# Reshaping a minibinder against a putative response regulator

The target was a putative response regulator from Desulfuromonadia, or possibly one domain of it.

Target sequence: MAGTEEITMLLVEDNPDEEFLTRRVLKKFPALSRIDVVKDGVEALRYLTVAENRVPPRFVLLDLKLPRVDGVDVLREMRKREETRDIPVVVLTSSDHERDMEACGKLGAAHFLQKPLDAGRMSEVLNRLGIPARSA

Starting minibinder: MSREGRRKGPPLTPQERRVFLLYLKMQVRRKGPENIDEREEFERAFDILEVEGPLALAAARRLLRQAKEEVRRE

Computed backbone of the complex, before any changes:
């Protein structure tokens, strides 16, 4: 019964080269059968709130440095709405500064990952989310 | 065969070069330029980019020097 479950995640990332790098690491995890990408916080919020006939993503991998809407603000808005407040958010950042970690922690971020995304660290996060993390 | 010339690795595409440089800059920022283990970082980057590591080594070394310089200027 437990063949590969189709799992959709959302990547919020505006830089195409960072998206490329991140996608290459995520491809090591076949359980992530669909990776949707949005390029800014406005698109992220619309994806999560307006696309009502779409299955919510199993989790969001969120870059904090985004144009127009700060990634922390994206997380804040997600926590305000019933349809998105329980979606796990994994924060991807170039900063390990306590202010960023404290703010996202208070808003219920599930985990922090430092750039560049590391496959071993990603595997640990997937395990904590209950997602099979074995490479194919 | 091998004595007639050194084998060249396939060139990195422009996108692969940009991403390799980006990866190395992230590692240089995080670890410091003096703390980069070339073997470790190149193996990880080659694996991520799905490029043949030994054939791209010269390009990788040039990119690391560039990454260190660019981070220093930040």
């Amino acid at each position: 019964m437990a063949g590969t479950e189709e799992i959709t995640m959302l990547l919020v990332e505006d830089n195409p080269d960072e998206e490329f790098l991140t996608r290459r690491v995520l491809k090591k995890f076949p359980a992530l059968s669909r990776i949707d990408v949005v390029k800014d916080g406005v698109e992220a919020l619309r994806y999560l709130t307006v696309a009502e006939n779409r299955v919510p993503p199993r989790f969001v991998l969120l870059d904090l440095k985004l144009p127009r809407v700060d990634g922390v603000d994206v997380l804040r808005e997600m926590r305000k709405r019933e349809e998105t407040r329980d979606i796990p958010v994994v924060v991807l950042t170039s900063s390990d500064h306590e202010r960023d970690m404290e703010a996202c922690g208070k808003l219920g971020a599930a985990h922090f990952l430092q750039k560049p995304l590391d496959a071993g660290r990603m595997s640990e996060v997937l395990n904590r989310l209950g997602i099979p993390a074995r490479s194919a | 065969m091998s004595r007639e010339g050194r084998r060249k690795g396939p060139p990195l595409t422009p996108q692969e070069r940009r991403v390799f440089l980006l990866y190395l800059k992230m590692q240089v920022r995080r670890k410091g330029p003096e703390n980069i283990d070339e073997r470790e970082e190149f193996e990880r980057a080659f694996d991520i980019l799905e490029v043949e590591g030994p054939l791209a080594l010269a390009a990788a070394r040039r990119l690391l020097r560039q990454a260190k310089e660019e981070v220093r200027r930040e």

Nothing was tested at the bench: every structure and every effect on binding was a computed prediction.

## The face of the binder's first helix

In the first trial, the predicted effect of p.Arg18Gly/p.Leu22Tyr/p.Arg44Lys on binding was strongly unfavorable. In the starting binder, Arg18 formed a salt bridge with target Asp17, and Leu22 lay against target Asp17 and Glu18. Binder Arg44, on the second helix, only grazed target Asp118. The variant could not be placed reliably on the target. Glycine cannot make that salt bridge and tends to loosen helices, which may have contributed. The starting sequence remained the working design.

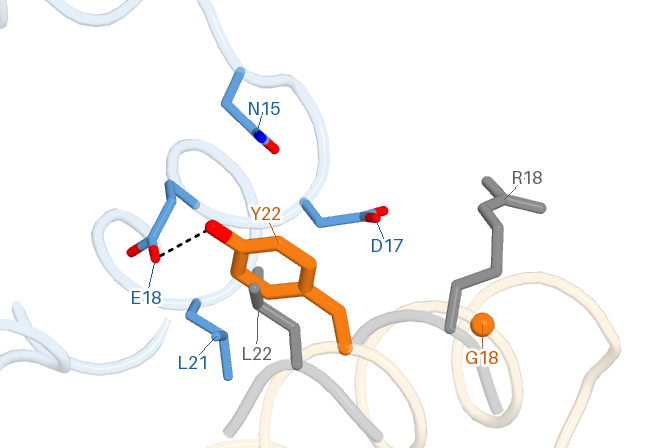
Binder swaps p.Leu22Tyr and p.Arg18Gly, with old side chains in gray, new ones in orange, and target Asn15, Asp17, Glu18 and Leu21 in blue. Here and below, any dashes link polar atoms that lie close in one sampled model; a bond that most other predictions lack is treated as absent in the text.

With p.Met26Arg/p.Asp47Glu/p.Glu50Asp, the binder was expected to bind less tightly. Its Met26 had rested against target Glu18, Leu21, Lys115 and Pro116, while its Asp47 and Glu50 formed salt bridges with target Lys28 and Arg24, respectively. No dependable binding mode emerged. A charge beside target Leu21 and Lys115 may have been unwelcome, or the resized acids may have missed their partners.

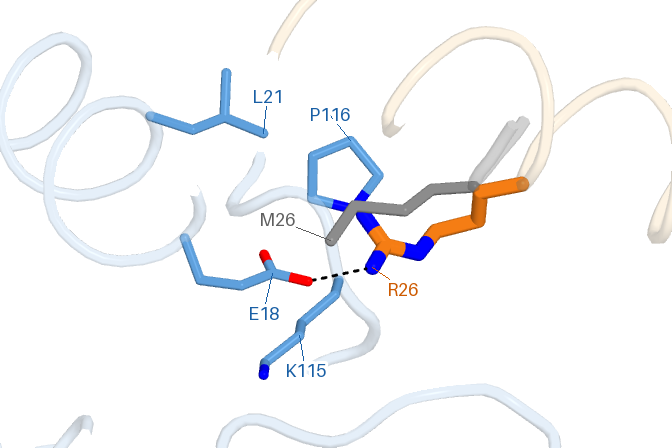
Binder swap p.Met26Arg with target Glu18, Leu21, Lys115 and Pro116.

The thing to know about p.Gln15Val/p.Val19Ile was that it greatly weakened the predicted interaction. Binder Gln15 had leaned on target Phe20, and binder Val19 on target Asp17, Phe20 and Leu21. The variant's placement was uncertain, so any reason was tentative: valine may have been too short to replace glutamine, or isoleucine too bulky for its spot.

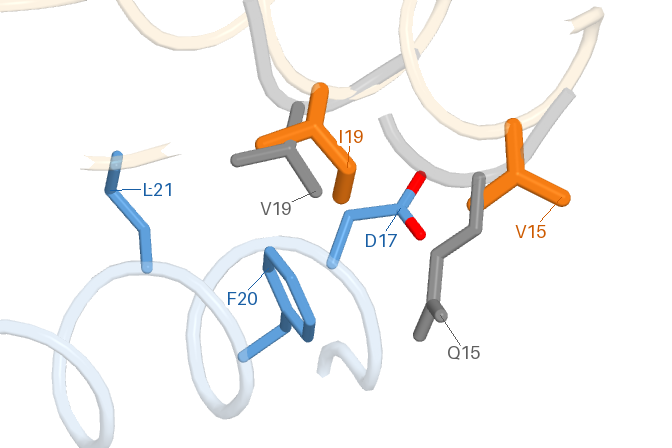
Binder swaps p.Gln15Val/p.Val19Ile with target Asp17, Phe20 and Leu21.

## Where both helices met the target

In the computational screen, p.Leu22Tyr/p.Arg30Glu/p.Ala45Met was predicted to strengthen binding greatly, and it became the working design. Binder Tyr22 kept leucine's contacts, reached target Asn15 and hydrogen-bonded to target Glu18, plausibly because a hydroxyl-tipped ring suited this polar patch. Binder Met45 reached target Leu21, a good hydrophobic match, where alanine had made no lasting contact. Binder position 30 traded contact with target Gln114 for a hydrogen bond to target Ser95.

The binder also shifted. Its Glu16 gained a salt bridge to target Arg24, its Arg44 met target Pro116, and its Asp47 made a backbone hydrogen bond to target Lys28, while its Tyr23 and Met26 gave up some packing. No single swap could take the credit, and the same tyrosine had fared badly in different company in the first trial.

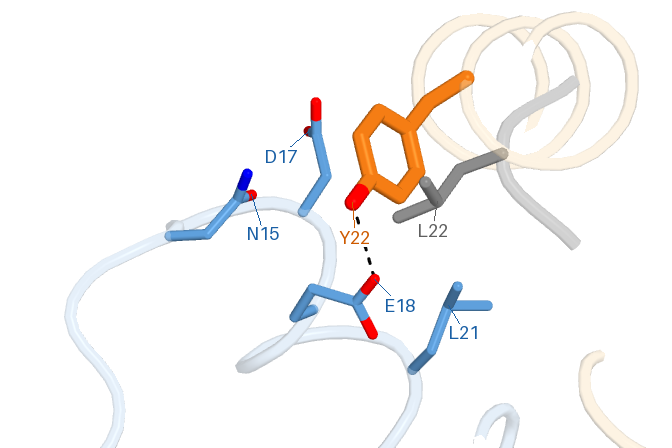
Binder swap p.Leu22Tyr with target Asn15, Asp17, Glu18 and Leu21.

What p.Gln15Asn/p.Glu16Ile/p.Glu50Val did to predicted binding, relative to the working design, was reduce it sharply. Binder Gln15 and Glu16 had both touched target Phe20, and binder Glu50 had lain against target Lys28. No convincing complex formed. Isoleucine could not keep the salt bridge to target Arg24, and replacing acids with hydrophobic groups probably suited this basic patch poorly.

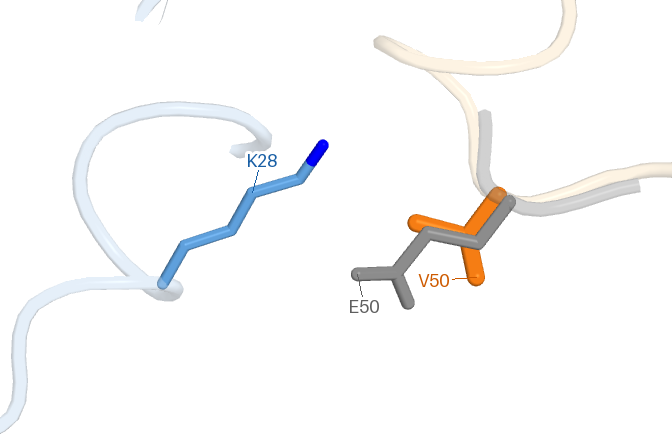
Binder swap p.Glu50Val with target Lys28, the variant overlaid on the earlier design's pose.

## The loops and the rim

For p.Glu4Arg/p.Leu49Phe/p.Glu50Asp, the computed effect on binding was essentially nil, and the swaps were not kept. Binder position 4 had no stable contact either way. Binder Phe49 settled against target Phe20 and Leu21, where leucine had made a backbone hydrogen bond to target Arg24. Binder Asp50 formed a salt bridge with target Lys28, and binder Met45 reached target Pro116. Losses may have offset these gains: binder Asp47 gave up its own bridge to that lysine, and binder Glu30 its bond to target Ser95.

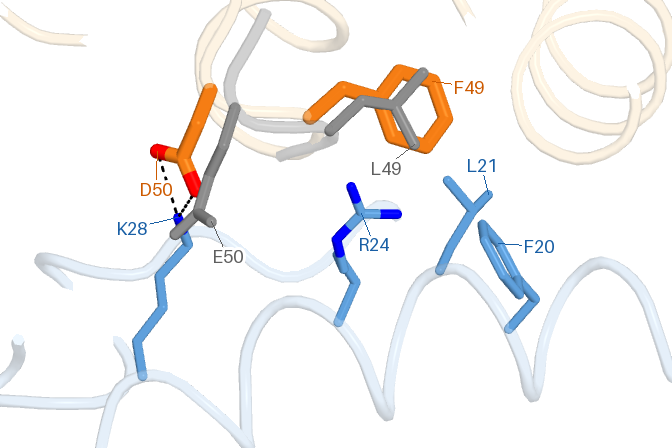
Binder swaps p.Leu49Phe and p.Glu50Asp with target Phe20, Leu21, Arg24 and Lys28.

With p.Gly5Asn/p.Leu55Glu, the binder was expected to bind more tightly, and both swaps entered the working design. Neither binder position 5, in a loop, nor 55, on the third helix, held a consistent target contact before or after. The contacts did not explain the gain.

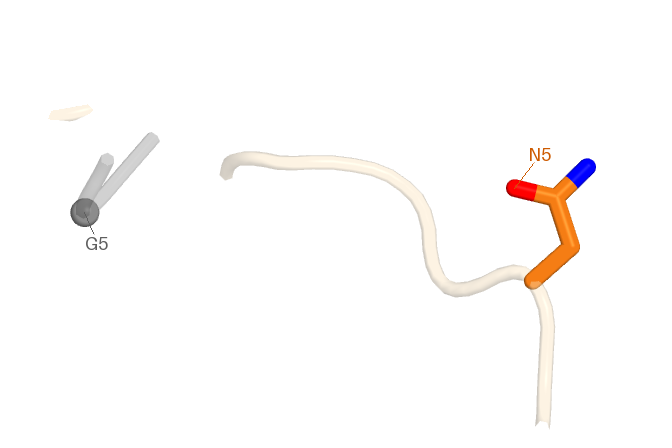
Binder swap p.Gly5Asn, with the old binder overlaid on the new pose and no target residue near enough to draw.

## Around target Asp17, Glu18 and Phe20

The main point about p.Gln15Tyr/p.Met26His/p.Glu30His was that it severely weakened the modelled interaction. In the working design, binder Gln15 touched target Phe20, binder Met26 had no regular partner, and binder Glu30 hydrogen-bonded to target Ser95. The variant had no trustworthy docked position. A large ring at binder position 15 may have fitted poorly, though the histidines could also have been responsible.

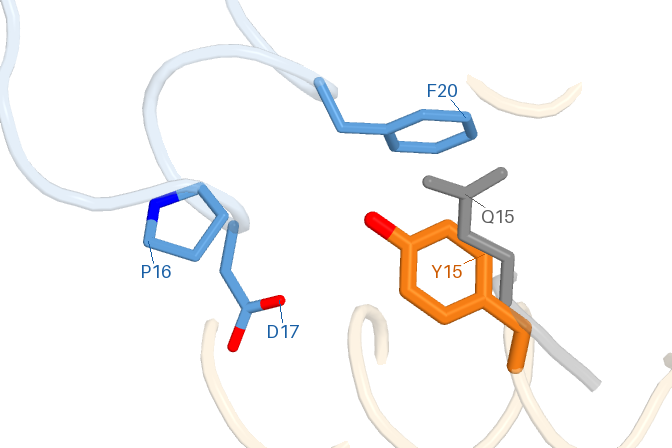
Binder swap p.Gln15Tyr with target Pro16, Asp17 and Phe20.

In the screen, p.Gln15Arg/p.Tyr22Leu/p.Arg44Lys was predicted to weaken binding greatly. That came despite new salt bridges from binder Arg15 to target Asp17 and from binder Lys44 to target Asp118, the latter replacing contact with target Pro116. Binder Leu22 lacked tyrosine's contact with target Asn15 and its hydrogen bond to target Glu18. The binder moved, restoring packing by its Met26 but breaking the salt bridge from its Glu16 to target Arg24, among other contacts. The new charge pairs apparently could not repay those losses.

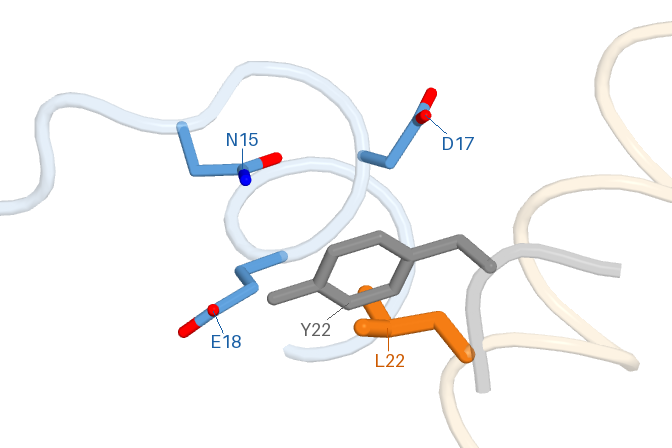
Binder swap p.Tyr22Leu with target Asn15, Asp17 and Glu18.

The predicted effect of p.Tyr22Pro/p.Glu50Asp on binding was heavily unfavorable. Binder Tyr22 had covered target Asn15, Asp17 and Glu18, and binder Glu50 had touched target Lys28; the new contacts could not be read reliably. Proline was the likelier culprit, since it removes the ring and disrupts helical hydrogen bonding, whereas binder Asp50 had already appeared in a neutral trial.

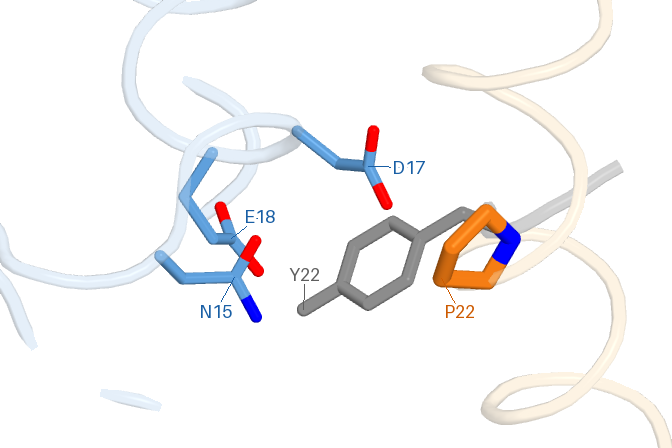
Binder swap p.Tyr22Pro with target Asn15, Asp17 and Glu18, the variant overlaid on the earlier design's pose.

## Around target Leu21 and Pro116

With p.Gln15Asp/p.Arg44His/p.Met45Tyr, the binder was expected to bind far less tightly. Its Gln15, Arg44 and Met45 had contacted target Phe20, Pro116 and Leu21, respectively, and no clear arrangement replaced them. The new aspartate may have been repelled by target Asp17, and a rigid tyrosine may not have fitted where flexible methionine did.

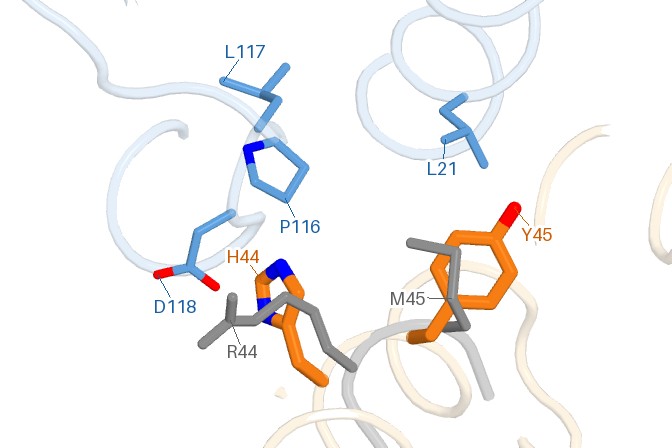
Binder swaps p.Arg44His and p.Met45Tyr with target Leu21, Pro116, Leu117 and Asp118.

The thing to know about p.Val19Ala/p.Glu43Asp/p.Arg44Lys was that it strengthened the predicted interaction, so all three swaps joined the working design. Binder Ala19 still touched target Phe20 and Leu21 but, unlike valine, not target Asp17. Binder position 43 still had no firm contact, and binder Lys44 lay against target Pro116 as arginine had. Alanine favors helices and may have eased crowding beside a charged residue, though this trial did not isolate it.

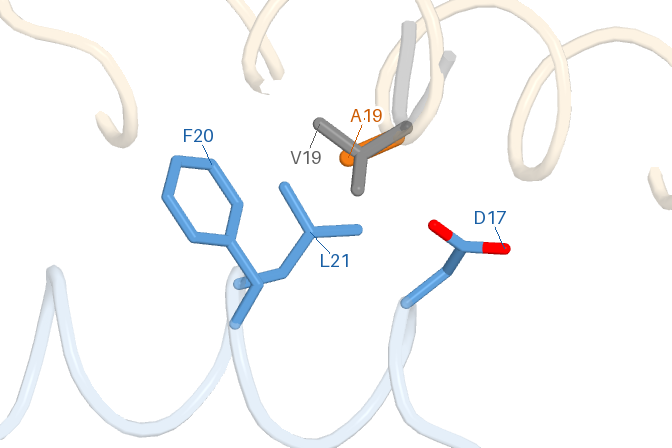
Binder swap p.Val19Ala with target Asp17, Phe20 and Leu21.

In the screen, p.Ala19Val/p.Glu30Arg was predicted to weaken binding. Binder Val19 regained contact with target Asp17, and binder Arg30 hydrogen-bonded to target Ser95, where glutamate had by then only brushed target Ser94. Meanwhile binder Lys44 came away from target Pro116. The result fitted a preference for alanine at binder position 19 without ruling out a cost from the arginine.

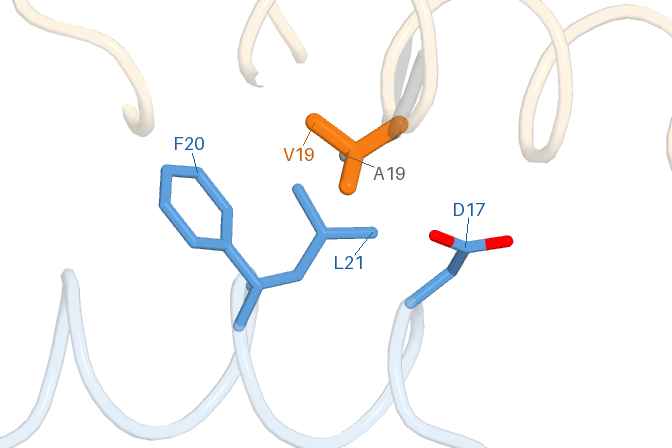
Binder swap p.Ala19Val with target Asp17, Phe20 and Leu21.

## Along the target helix, from Lys28 to Glu18

What p.Met45Gly/p.Asp47Pro/p.Glu50Lys did to computed binding was reduce it steeply. Binder Gly45 lost methionine's hold on target Leu21 and Pro116. Binder Pro47 removed an acid near target Asp118, but also lost the backbone hydrogen bond to target Lys28. Binder Lys50 only skimmed target Arg24 and Lys28, both positive like itself, where glutamate had rested on the latter. Glycine and proline probably unsettled the second helix too.

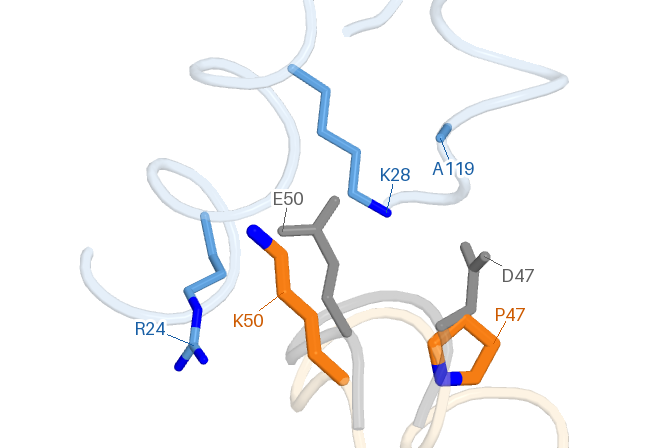
Binder swaps p.Asp47Pro and p.Glu50Lys with target Arg24, Lys28 and Ala119.

For p.Tyr22Arg/p.Met45Phe/p.Ile48Val, the predicted effect on binding was strongly unfavorable. Binder Arg22 replaced the hydrogen bond to target Glu18 with a salt bridge but lost target Asp17, while binder Ala19 traded target Phe20 for that aspartate. Binder Phe45 and Val48 both kept target Leu21 and Pro116, and the valine also kept target Val25. These modest changes hardly explained so large a drop; side-chain shape may have mattered.

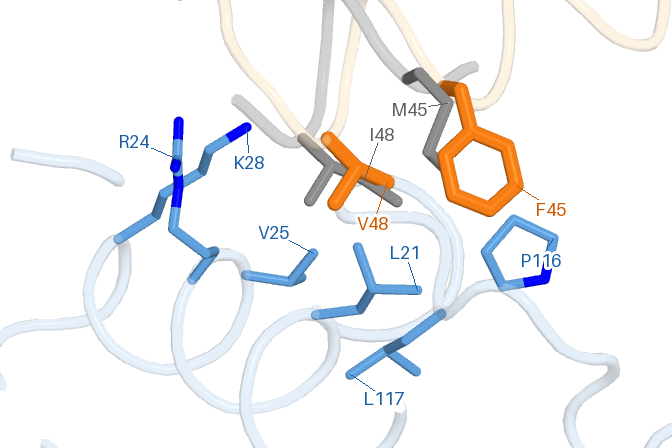
Binder swaps p.Met45Phe and p.Ile48Val with target residues including Leu21, Val25 and Pro116.

With p.Ala19Val/p.Tyr22Leu, the binder was expected to bind much less tightly. Its Val19 again reached target Asp17, while its Leu22 touched only target Glu18, without a hydrogen bond. Binder Met26 and Ile48 gained contacts, but binder Glu16 lost its salt bridge to target Arg24, and binder Lys44 left target Pro116. The same valine had accompanied a smaller drop when paired with p.Glu30Arg, suggesting that losing the tyrosine was costly.

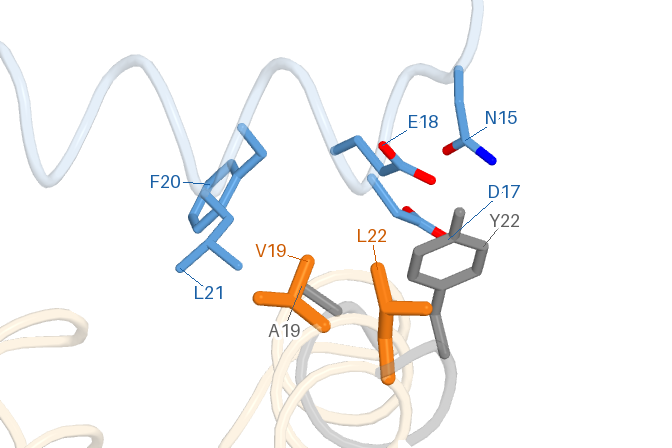
Binder swaps p.Ala19Val/p.Tyr22Leu with target Asn15, Asp17, Glu18, Phe20 and Leu21.

## The whole interface

The best design combined p.Leu22Tyr/p.Arg30Glu/p.Ala45Met, p.Gly5Asn/p.Leu55Glu and p.Val19Ala/p.Glu43Asp/p.Arg44Lys. It was predicted to bind far better than the start, with a confidently modelled interface. In that complex, binder Asn5 also hydrogen-bonded to the backbone of target Ala136.

Best design: MSRENRRKGPPLTPQERRAFLYYLKMQVREKGPENIDEREEFDKMFDILEVEGPEALAAARRLLRQAKEEVRRE

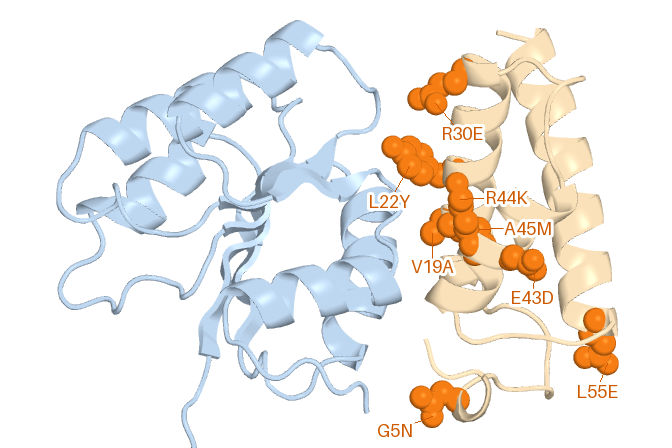
The final complex, with the target pale blue, the binder pale orange, and side chains that differ from the start as orange spheres.

The predictions favored a binder that covered target Phe20, Leu21, Val25 and Pro116 with well-sized nonpolar groups: a small Ala19, a flexible Met45 and a branched Ile48, supported by its Tyr23 and Lys44. At the polar edges, they favored binder Tyr22 hydrogen-bonding to target Glu18, binder Gln15 beside target Phe20, and acids at binder positions 16 and 50 facing target Arg24 and Lys28. Binder Leu49 and Asp47 added backbone hydrogen bonds to those basic residues.

The predictions disfavored glycine or proline in the contacting helices, aromatic rings at binder position 45, and every tested replacement of binder Gln15 or Tyr22, even those that added a salt bridge. Because swaps always came in groups, each of these preferences remained an inference.